Researcher: The target is a Cyanovirin-N domain-containing protein: MSFHLTAESLRLEENHILSAQLRNADGELVDSSIDLNTIIGNVDGRLEWGGQNFSESAEEVQFGIESENDVPVLRALLKKAGEECAAADVNLSERIVNENGAFVFV

The starting minibinder is: MLEEIRRLYEETRGLNFTLEEAKEYAKQLKNVRLEEAKSVFYNGNPVPDLLILDENGETVQIFRRFSSGKMWFTEVAFRRFEARERRQ

Predicted complex (target, then binder):
Amino acid sequence: MSFHLTAESLRLEENHILSAQLRNADGELVDSSIDLNTIIGNVDGRLEWGGQNFSESAEEVQFGIESENDVPVLRALLKKAGEECAAADVNLSERIVNENGAFVFV
Amino acid sequence: MLEEIRRLYEETRGLNFTLEEAKEYAKQLKNVRLEEAKSVFYNGNPVPDLLILDENGETVQIFRRFSSGKMWFTEVAFRRFEARERRQ
């Protein structure tokens, strides 16, 4: 299940901190965050899971729920070698889950 | 349809376009229709401008727009479509 379905106040802070109140196993909302810079990188203009510090080489970083797909999307213009930028996006629920009120990278 | 959309995604990944260029790319696909739509990116992000729909009215691909006006062929929409076609 996509984590946004069990979250309130879901937002991206400082271009790299995913924050929300997540419902735990008891149905209670718990304040939680995960630093995407610890799990996502920029590899030559692509967002890469398992990398680091994607936001340090990104512009127009945006987060939102894509209504056509109902999934939580991170998007950015990522710097490539030679000062070019590449448009990139990723469905964060591919590798991030709500586990008992906490964001977990899986 | 999957093969043609995959080819277009691979040829255009990382690139960004004007609306007219996006429409020209979309015209290469068979059995689809194009629909301009308002964004529903809920936190105030840019509006996606161009949807590609199949014969059932389901979105098979999306060109999204940054605040700069640049559009790109989204990976999120492509991966969703790819997963759907594998189940068929």

Modeller: All structures and binding outcomes here are computed, and none is measured.

Researcher: Binder Leu51, in strand 2, grazes target Glu68. Is the L51S variant a better binder?

Modeller: No, they are predicted to be on par, so the start remains the baseline. Serine makes no lasting contact, suggesting that leucine's light touch contributes little.

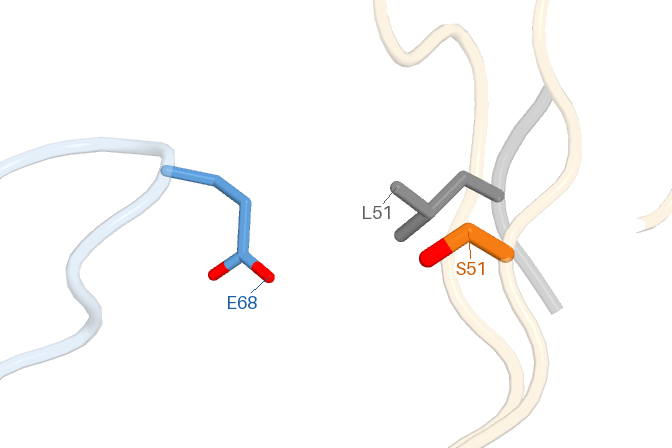
L51S beside target Glu68, with the old side chain gray, the new one orange and the target blue. Only one of the repeated predictions is pictured each time, with dashes for its possible hydrogen bonds; the text counts only contacts that most of the models share.

Researcher: In a binder loop, Arg64 forms salt bridges with target Glu66 and Glu68 but lies near target Arg75. Binder Ser67 hydrogen-bonds to target Glu60 through both backbone and side chain. Is R64P/S67K favourable?

Modeller: Strongly favourable in the prediction, and it becomes the baseline. Pro64 rests against target Arg75, Lys67 keeps the backbone bond, and binder Asp49 gains a salt bridge to that same arginine. Removing a competing positive charge may help, though neither swap can be credited alone.

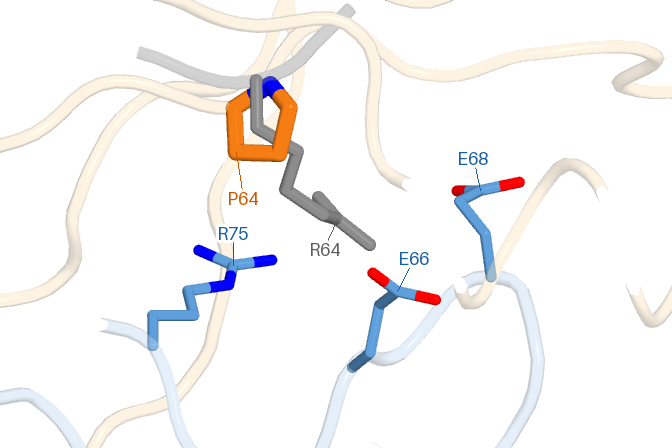
R64P with target Glu66, Glu68 and Arg75.

Researcher: Binder loop residue Thr74 now hydrogen-bonds to target Asp89. Does T74S strengthen binding?

Modeller: Yes, modelled binding strengthens, and the swap is kept. Serine preserves the bond, while binder Ser39 and Arg80 gain hydrogen bonds to target Ser67 and the Asn69 backbone, respectively. Dropping the methyl group may let the binder settle more comfortably.

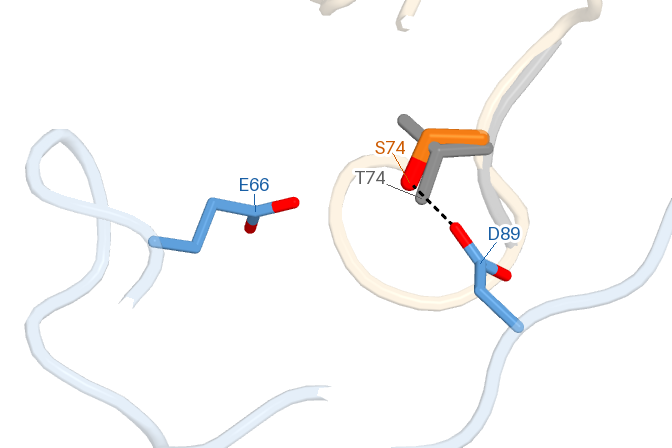
T74S with target Glu66 and Asp89.

Researcher: Thr59, in a binder loop, hydrogen-bonds to target Glu68. Does T59V push affinity up or down?

Modeller: Neither direction, by the prediction, so the baseline stands. Valine lacks the hydroxyl and only brushes the glutamate, so that bond seems dispensable.

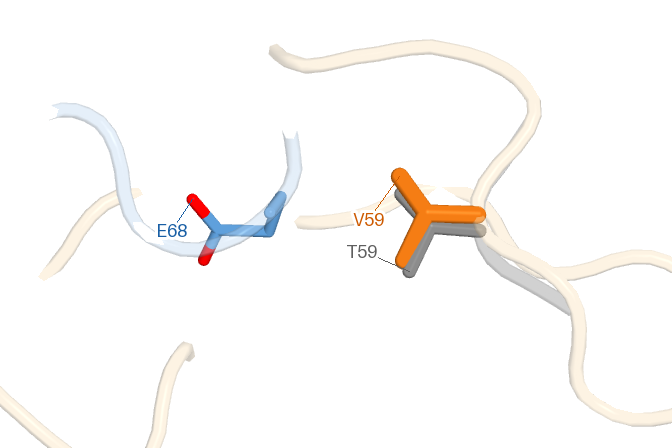
T59V with target Glu68.

Researcher: Tyr9, in the binder's first helix, has no lasting target contact. Does Y9I make a better binder?

Modeller: No, the two are expected to bind alike, and Tyr9 stays. Isoleucine does not engage the target either, which probably explains the tie.

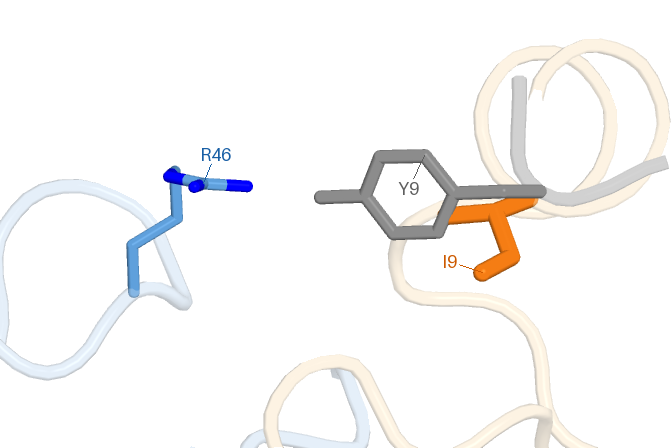
Y9I with target Arg46.

Researcher: Binder loop residue Phe66 lies against target Glu60, Arg75, Ala76, Leu77 and Ala87. Is F66I favourable or unfavourable?

Modeller: Unfavourable, as modelled, so Phe66 stays. Of those five, isoleucine retains only Glu60 and Leu77. A smaller, branched side chain probably cannot span the target's strands as the flat ring does.

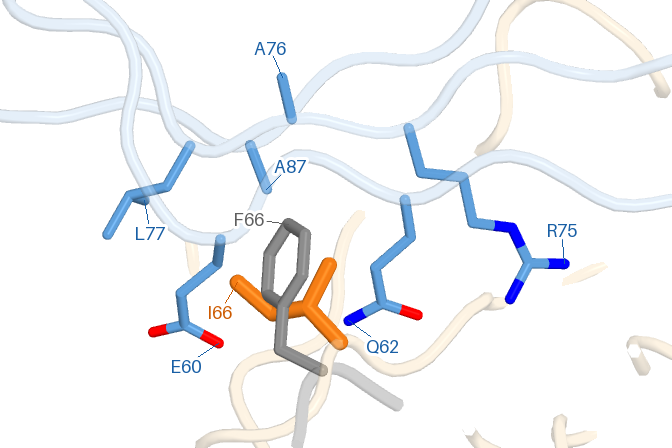
F66I with target Glu60, Arg75, Ala76, Leu77 and Ala87.

Researcher: Glu75, in binder helix 3, hydrogen-bonds through its backbone to target Asp89, despite their like charges. Does E75Y strengthen binding?

Modeller: No, predicted binding weakens, and the swap is dropped. Tyrosine keeps the backbone bond and removes the repulsion, but the hydrogen bonds gained by binder Ser39 and Arg80 disappear. The bulky ring may shift how the binder sits.

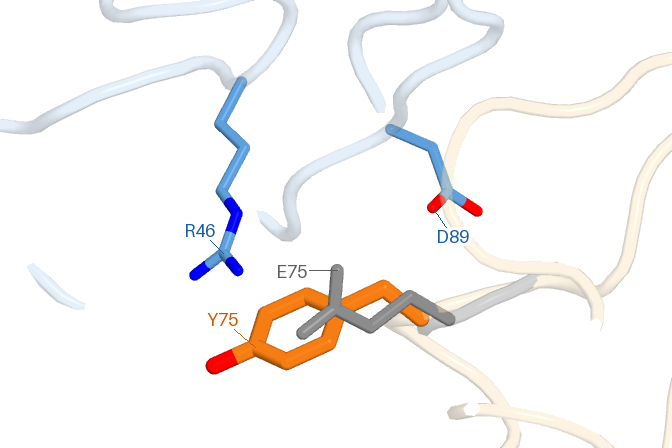
E75Y with target Arg46 and Asp89.

Researcher: Binder loop residue Phe41 covers target Gln62 through Glu66, plus Val73 and Arg75. Val76, in binder helix 3, nestles against target Val73, Asp89, Val90 and Asn91, with a backbone hydrogen bond to Asp89. Which way does F41Y/V76I move affinity?

Modeller: Far down in the prediction, so the baseline holds. Tyr41 merely grazes target Gly64, and Ile76 keeps its neighbours but loses the backbone bond. Either the added hydroxyl or the added bulk could disturb the fit, and this variant cannot separate them.

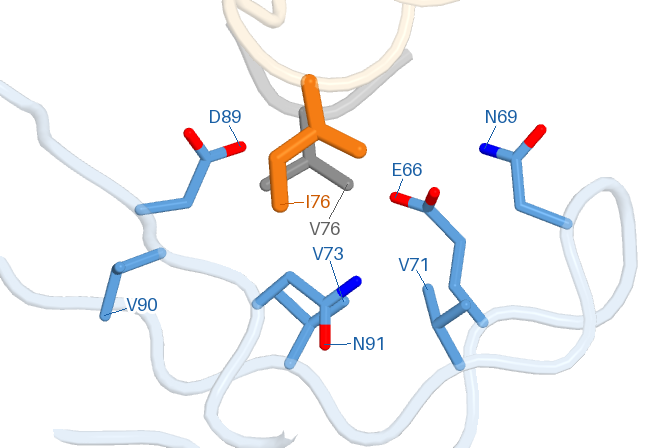
V76I with target Val73, Asp89, Val90 and Asn91.

Researcher: Binder Lys67 bonds to target Glu60 through its backbone. Is the K67R variant a better binder?

Modeller: No, computed binding is comparable, and Lys67 stays. Arginine makes the same bond, which presumably depends little on which positive side chain is attached.

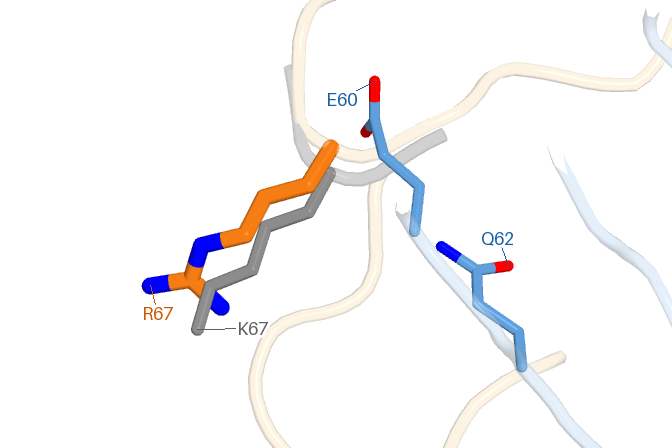
K67R with target Glu60 and Gln62.

Researcher: Binder Val76 still has its packing and its backbone bond to target Asp89. Is V76I favourable on its own?

Modeller: It is predicted to be strongly unfavourable, and valine stays. Isoleucine touches the same residues, but binder positions 75 and 76 both lose their backbone bonds to Asp89. One extra carbon may wedge the helix away. This swap suffices for a large loss, leaving the effect of F41Y unresolved.

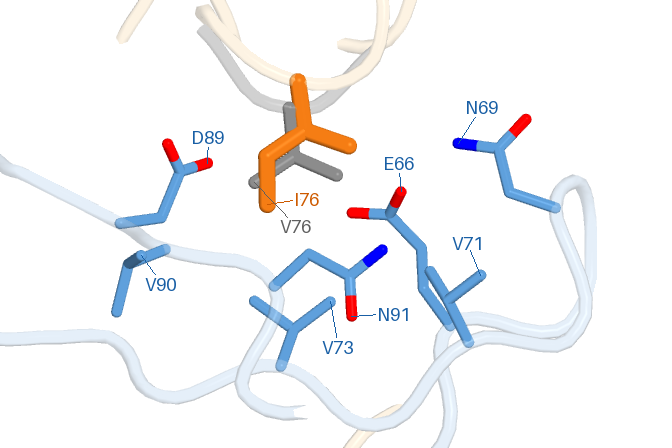
V76I among target Val73, Asp89, Val90 and Asn91.

Researcher: Tyr42, in a binder loop, skims target Phe63 and Gly64. Does Y42F strengthen binding?

Modeller: No, modelled binding stays about the same, and Tyr42 remains. Phe42 forms a backbone-to-backbone hydrogen bond with target Phe63, perhaps offset by binder Ser39 losing its bond and binder Phe41 leaving target Val73.

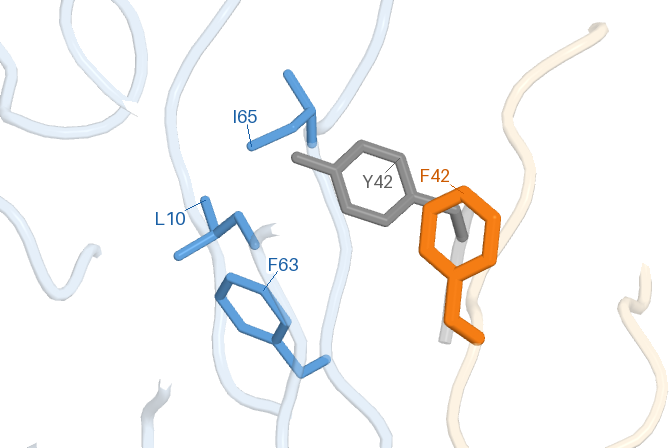
Y42F with target Leu10, Phe63 and Ile65.

Researcher: Ile62, in binder strand 3, leans on target Glu66 and Glu68, and binder Ser74 bonds to target Asp89. Does I62Y/S74T raise or lower affinity?

Modeller: It lowers predicted affinity, so neither swap is kept. Tyr62 adds hydrogen bonds to target Glu66 and Asn69, and Thr74 retains its bond, but binder Asp49 loses its salt bridge to target Arg75. Undoing the helpful T74S probably contributes, while tyrosine's own effect is unclear.

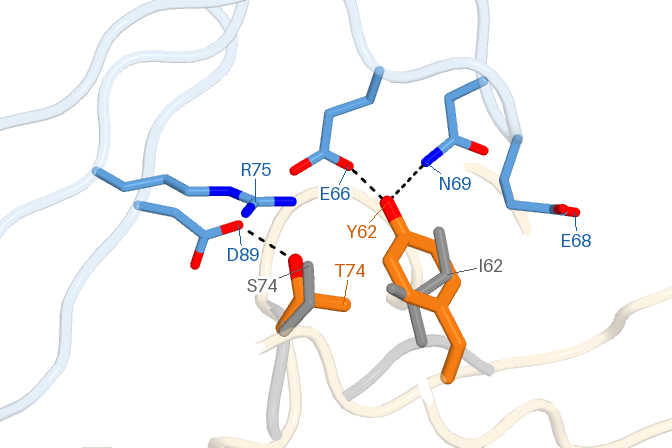
I62Y/S74T with target Glu66, Glu68, Asn69, Arg75 and Asp89.

Researcher: Binder Tyr42 lightly touches target Phe63 and Gly64, while binder Pro64 rests on target Arg75. Does Y42W/P64R give a better binder?

Modeller: No, a far poorer one is predicted, and the baseline stands. Trp42 contacts target Gln62 and Phe63. Arg64 regains its glutamate salt bridges but again approaches target Arg75, which loses binder Asp49. That fits the idea of charge repulsion, although tryptophan may share the blame.

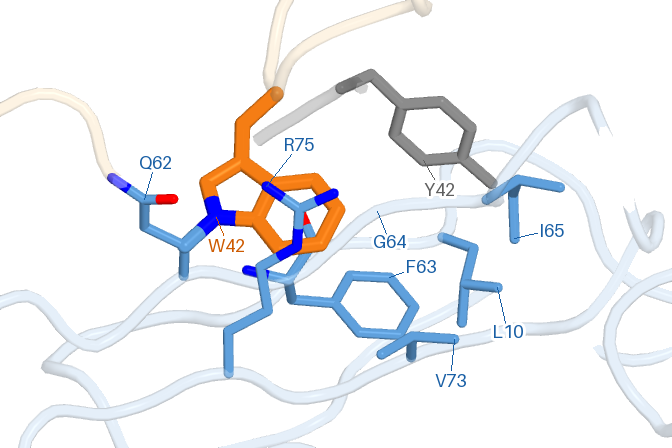
Y42W with target Gln62, Phe63, Gly64 and Arg75.

Researcher: Binder loop residue Asn16 just reaches target Leu77, Cys85 and Ala87. Is N16V favourable or unfavourable?

Modeller: Favourable, as computed, and it joins the baseline. Valine sits against target Ala87, and its nonpolar side chain probably suits this hydrophobic patch better than an amide does.

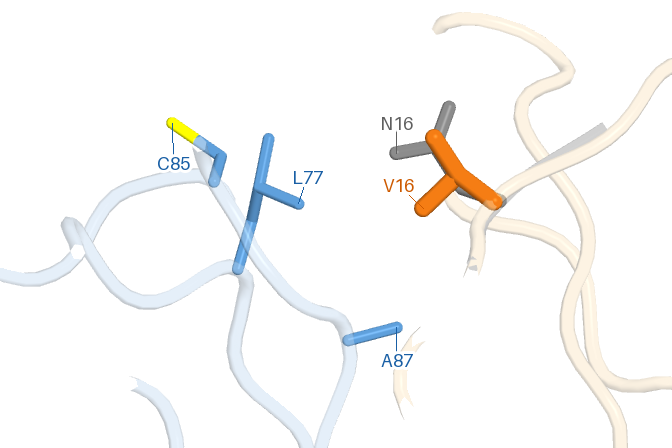
N16V with target Leu77, Cys85 and Ala87.

Researcher: In this baseline, binder Val76 keeps its four target neighbours and its backbone bond to Asp89. Does V76I strengthen binding here?

Modeller: No, binding is expected to weaken, so valine remains. Isoleucine again keeps the neighbours and loses the bond, suggesting that the site has little spare room.

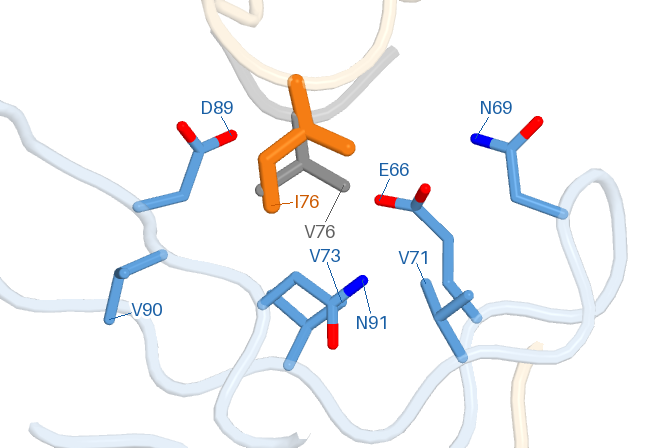
V76I beside target Val73, Asp89, Val90 and Asn91.

Researcher: Binder Glu75 still holds target Asp89 by a backbone bond, with their negative charges close. Does E75D push affinity up or down?

Modeller: Neither, it seems from the prediction, and Glu75 stays. Aspartate keeps that bond and adds packing and a hydrogen bond to the Asp89 backbone. The continuing repulsion may cancel those gains.

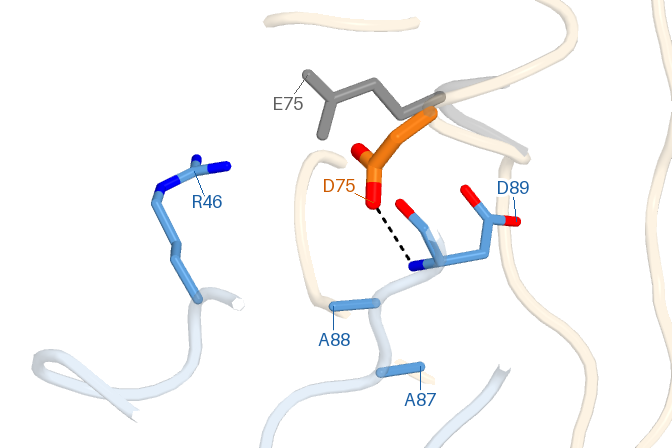
E75D with target Arg46, Ala87, Ala88 and Asp89.

Researcher: Binder Phe41 spreads over target Gln62 through Glu66, Val73 and Arg75. Is the F41W variant a better binder?

Modeller: No, they are modelled as on par, so Phe41 stays. Tryptophan gives up target Ile65 and Glu66 but covers the rest, which is apparently enough.

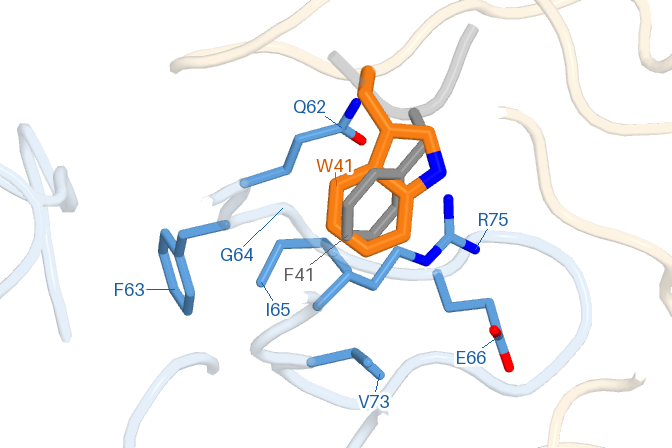
F41W with target Gln62 through Glu66, Val73 and Arg75.

Researcher: Binder loop residue Arg65 has only a glancing contact with target Gln62. Is R65H favourable?

Modeller: Unfavourable in the prediction, and Arg65 stays. Histidine brushes target Gln62 and Arg75, which explains little. The cost may be indirect, since binder Asp49 loses its salt bridge to that arginine.

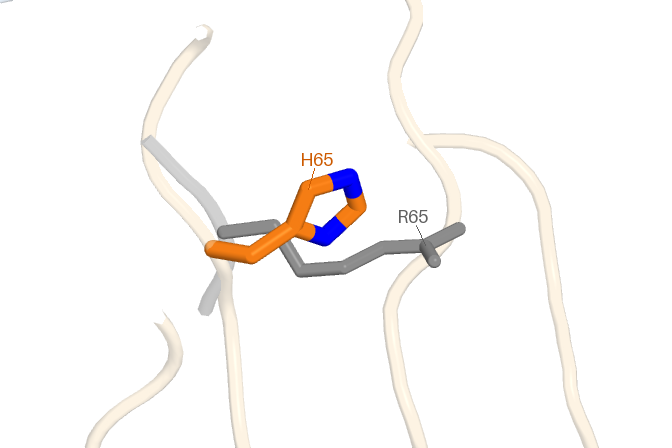
R65H, with no target residue near enough to be drawn.

Researcher: Which design comes out best overall?

Modeller: The one carrying N16V/R64P/S67K/T74S, predicted to bind far better than the start, with a confidently modelled interface: MLEEIRRLYEETRGLVFTLEEAKEYAKQLKNVRLEEAKSVFYNGNPVPDLLILDENGETVQIFPRFKSGKMWFSEVAFRRFEARERRQ

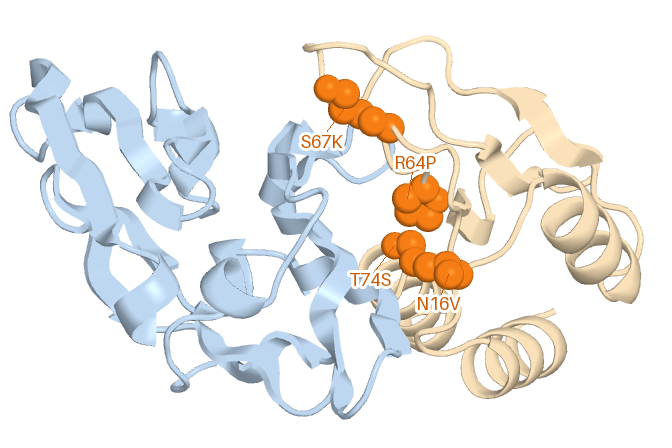
The final complex, with the target pale blue, the binder pale orange and the side chains changed from the start as orange spheres.

Researcher: What does this target want from a binder?

Modeller: The predictions favour broad aromatic rings across the target's strands: phenylalanine or tryptophan at binder position 41, and phenylalanine at 66. A small hydrophobic residue, valine, suits binder position 16 beside target Ala87. Around target Asp89, they favour a compact binder segment with serine at 74, glutamate or aspartate at 75 and valine at 76, its backbone bonds intact. Around target Arg75, they favour binder Pro64, introduced together with Lys67, alongside Arg65 and the Asp49 salt bridge.

On the binder, the predictions argue against isoleucine at 66 or 76, tyrosine at 75, histidine at 65 and probably arginine at 64. Positions 9, 51 and 59 tolerate the swaps tried, and an added hydrogen bond is no guarantee of better predicted binding.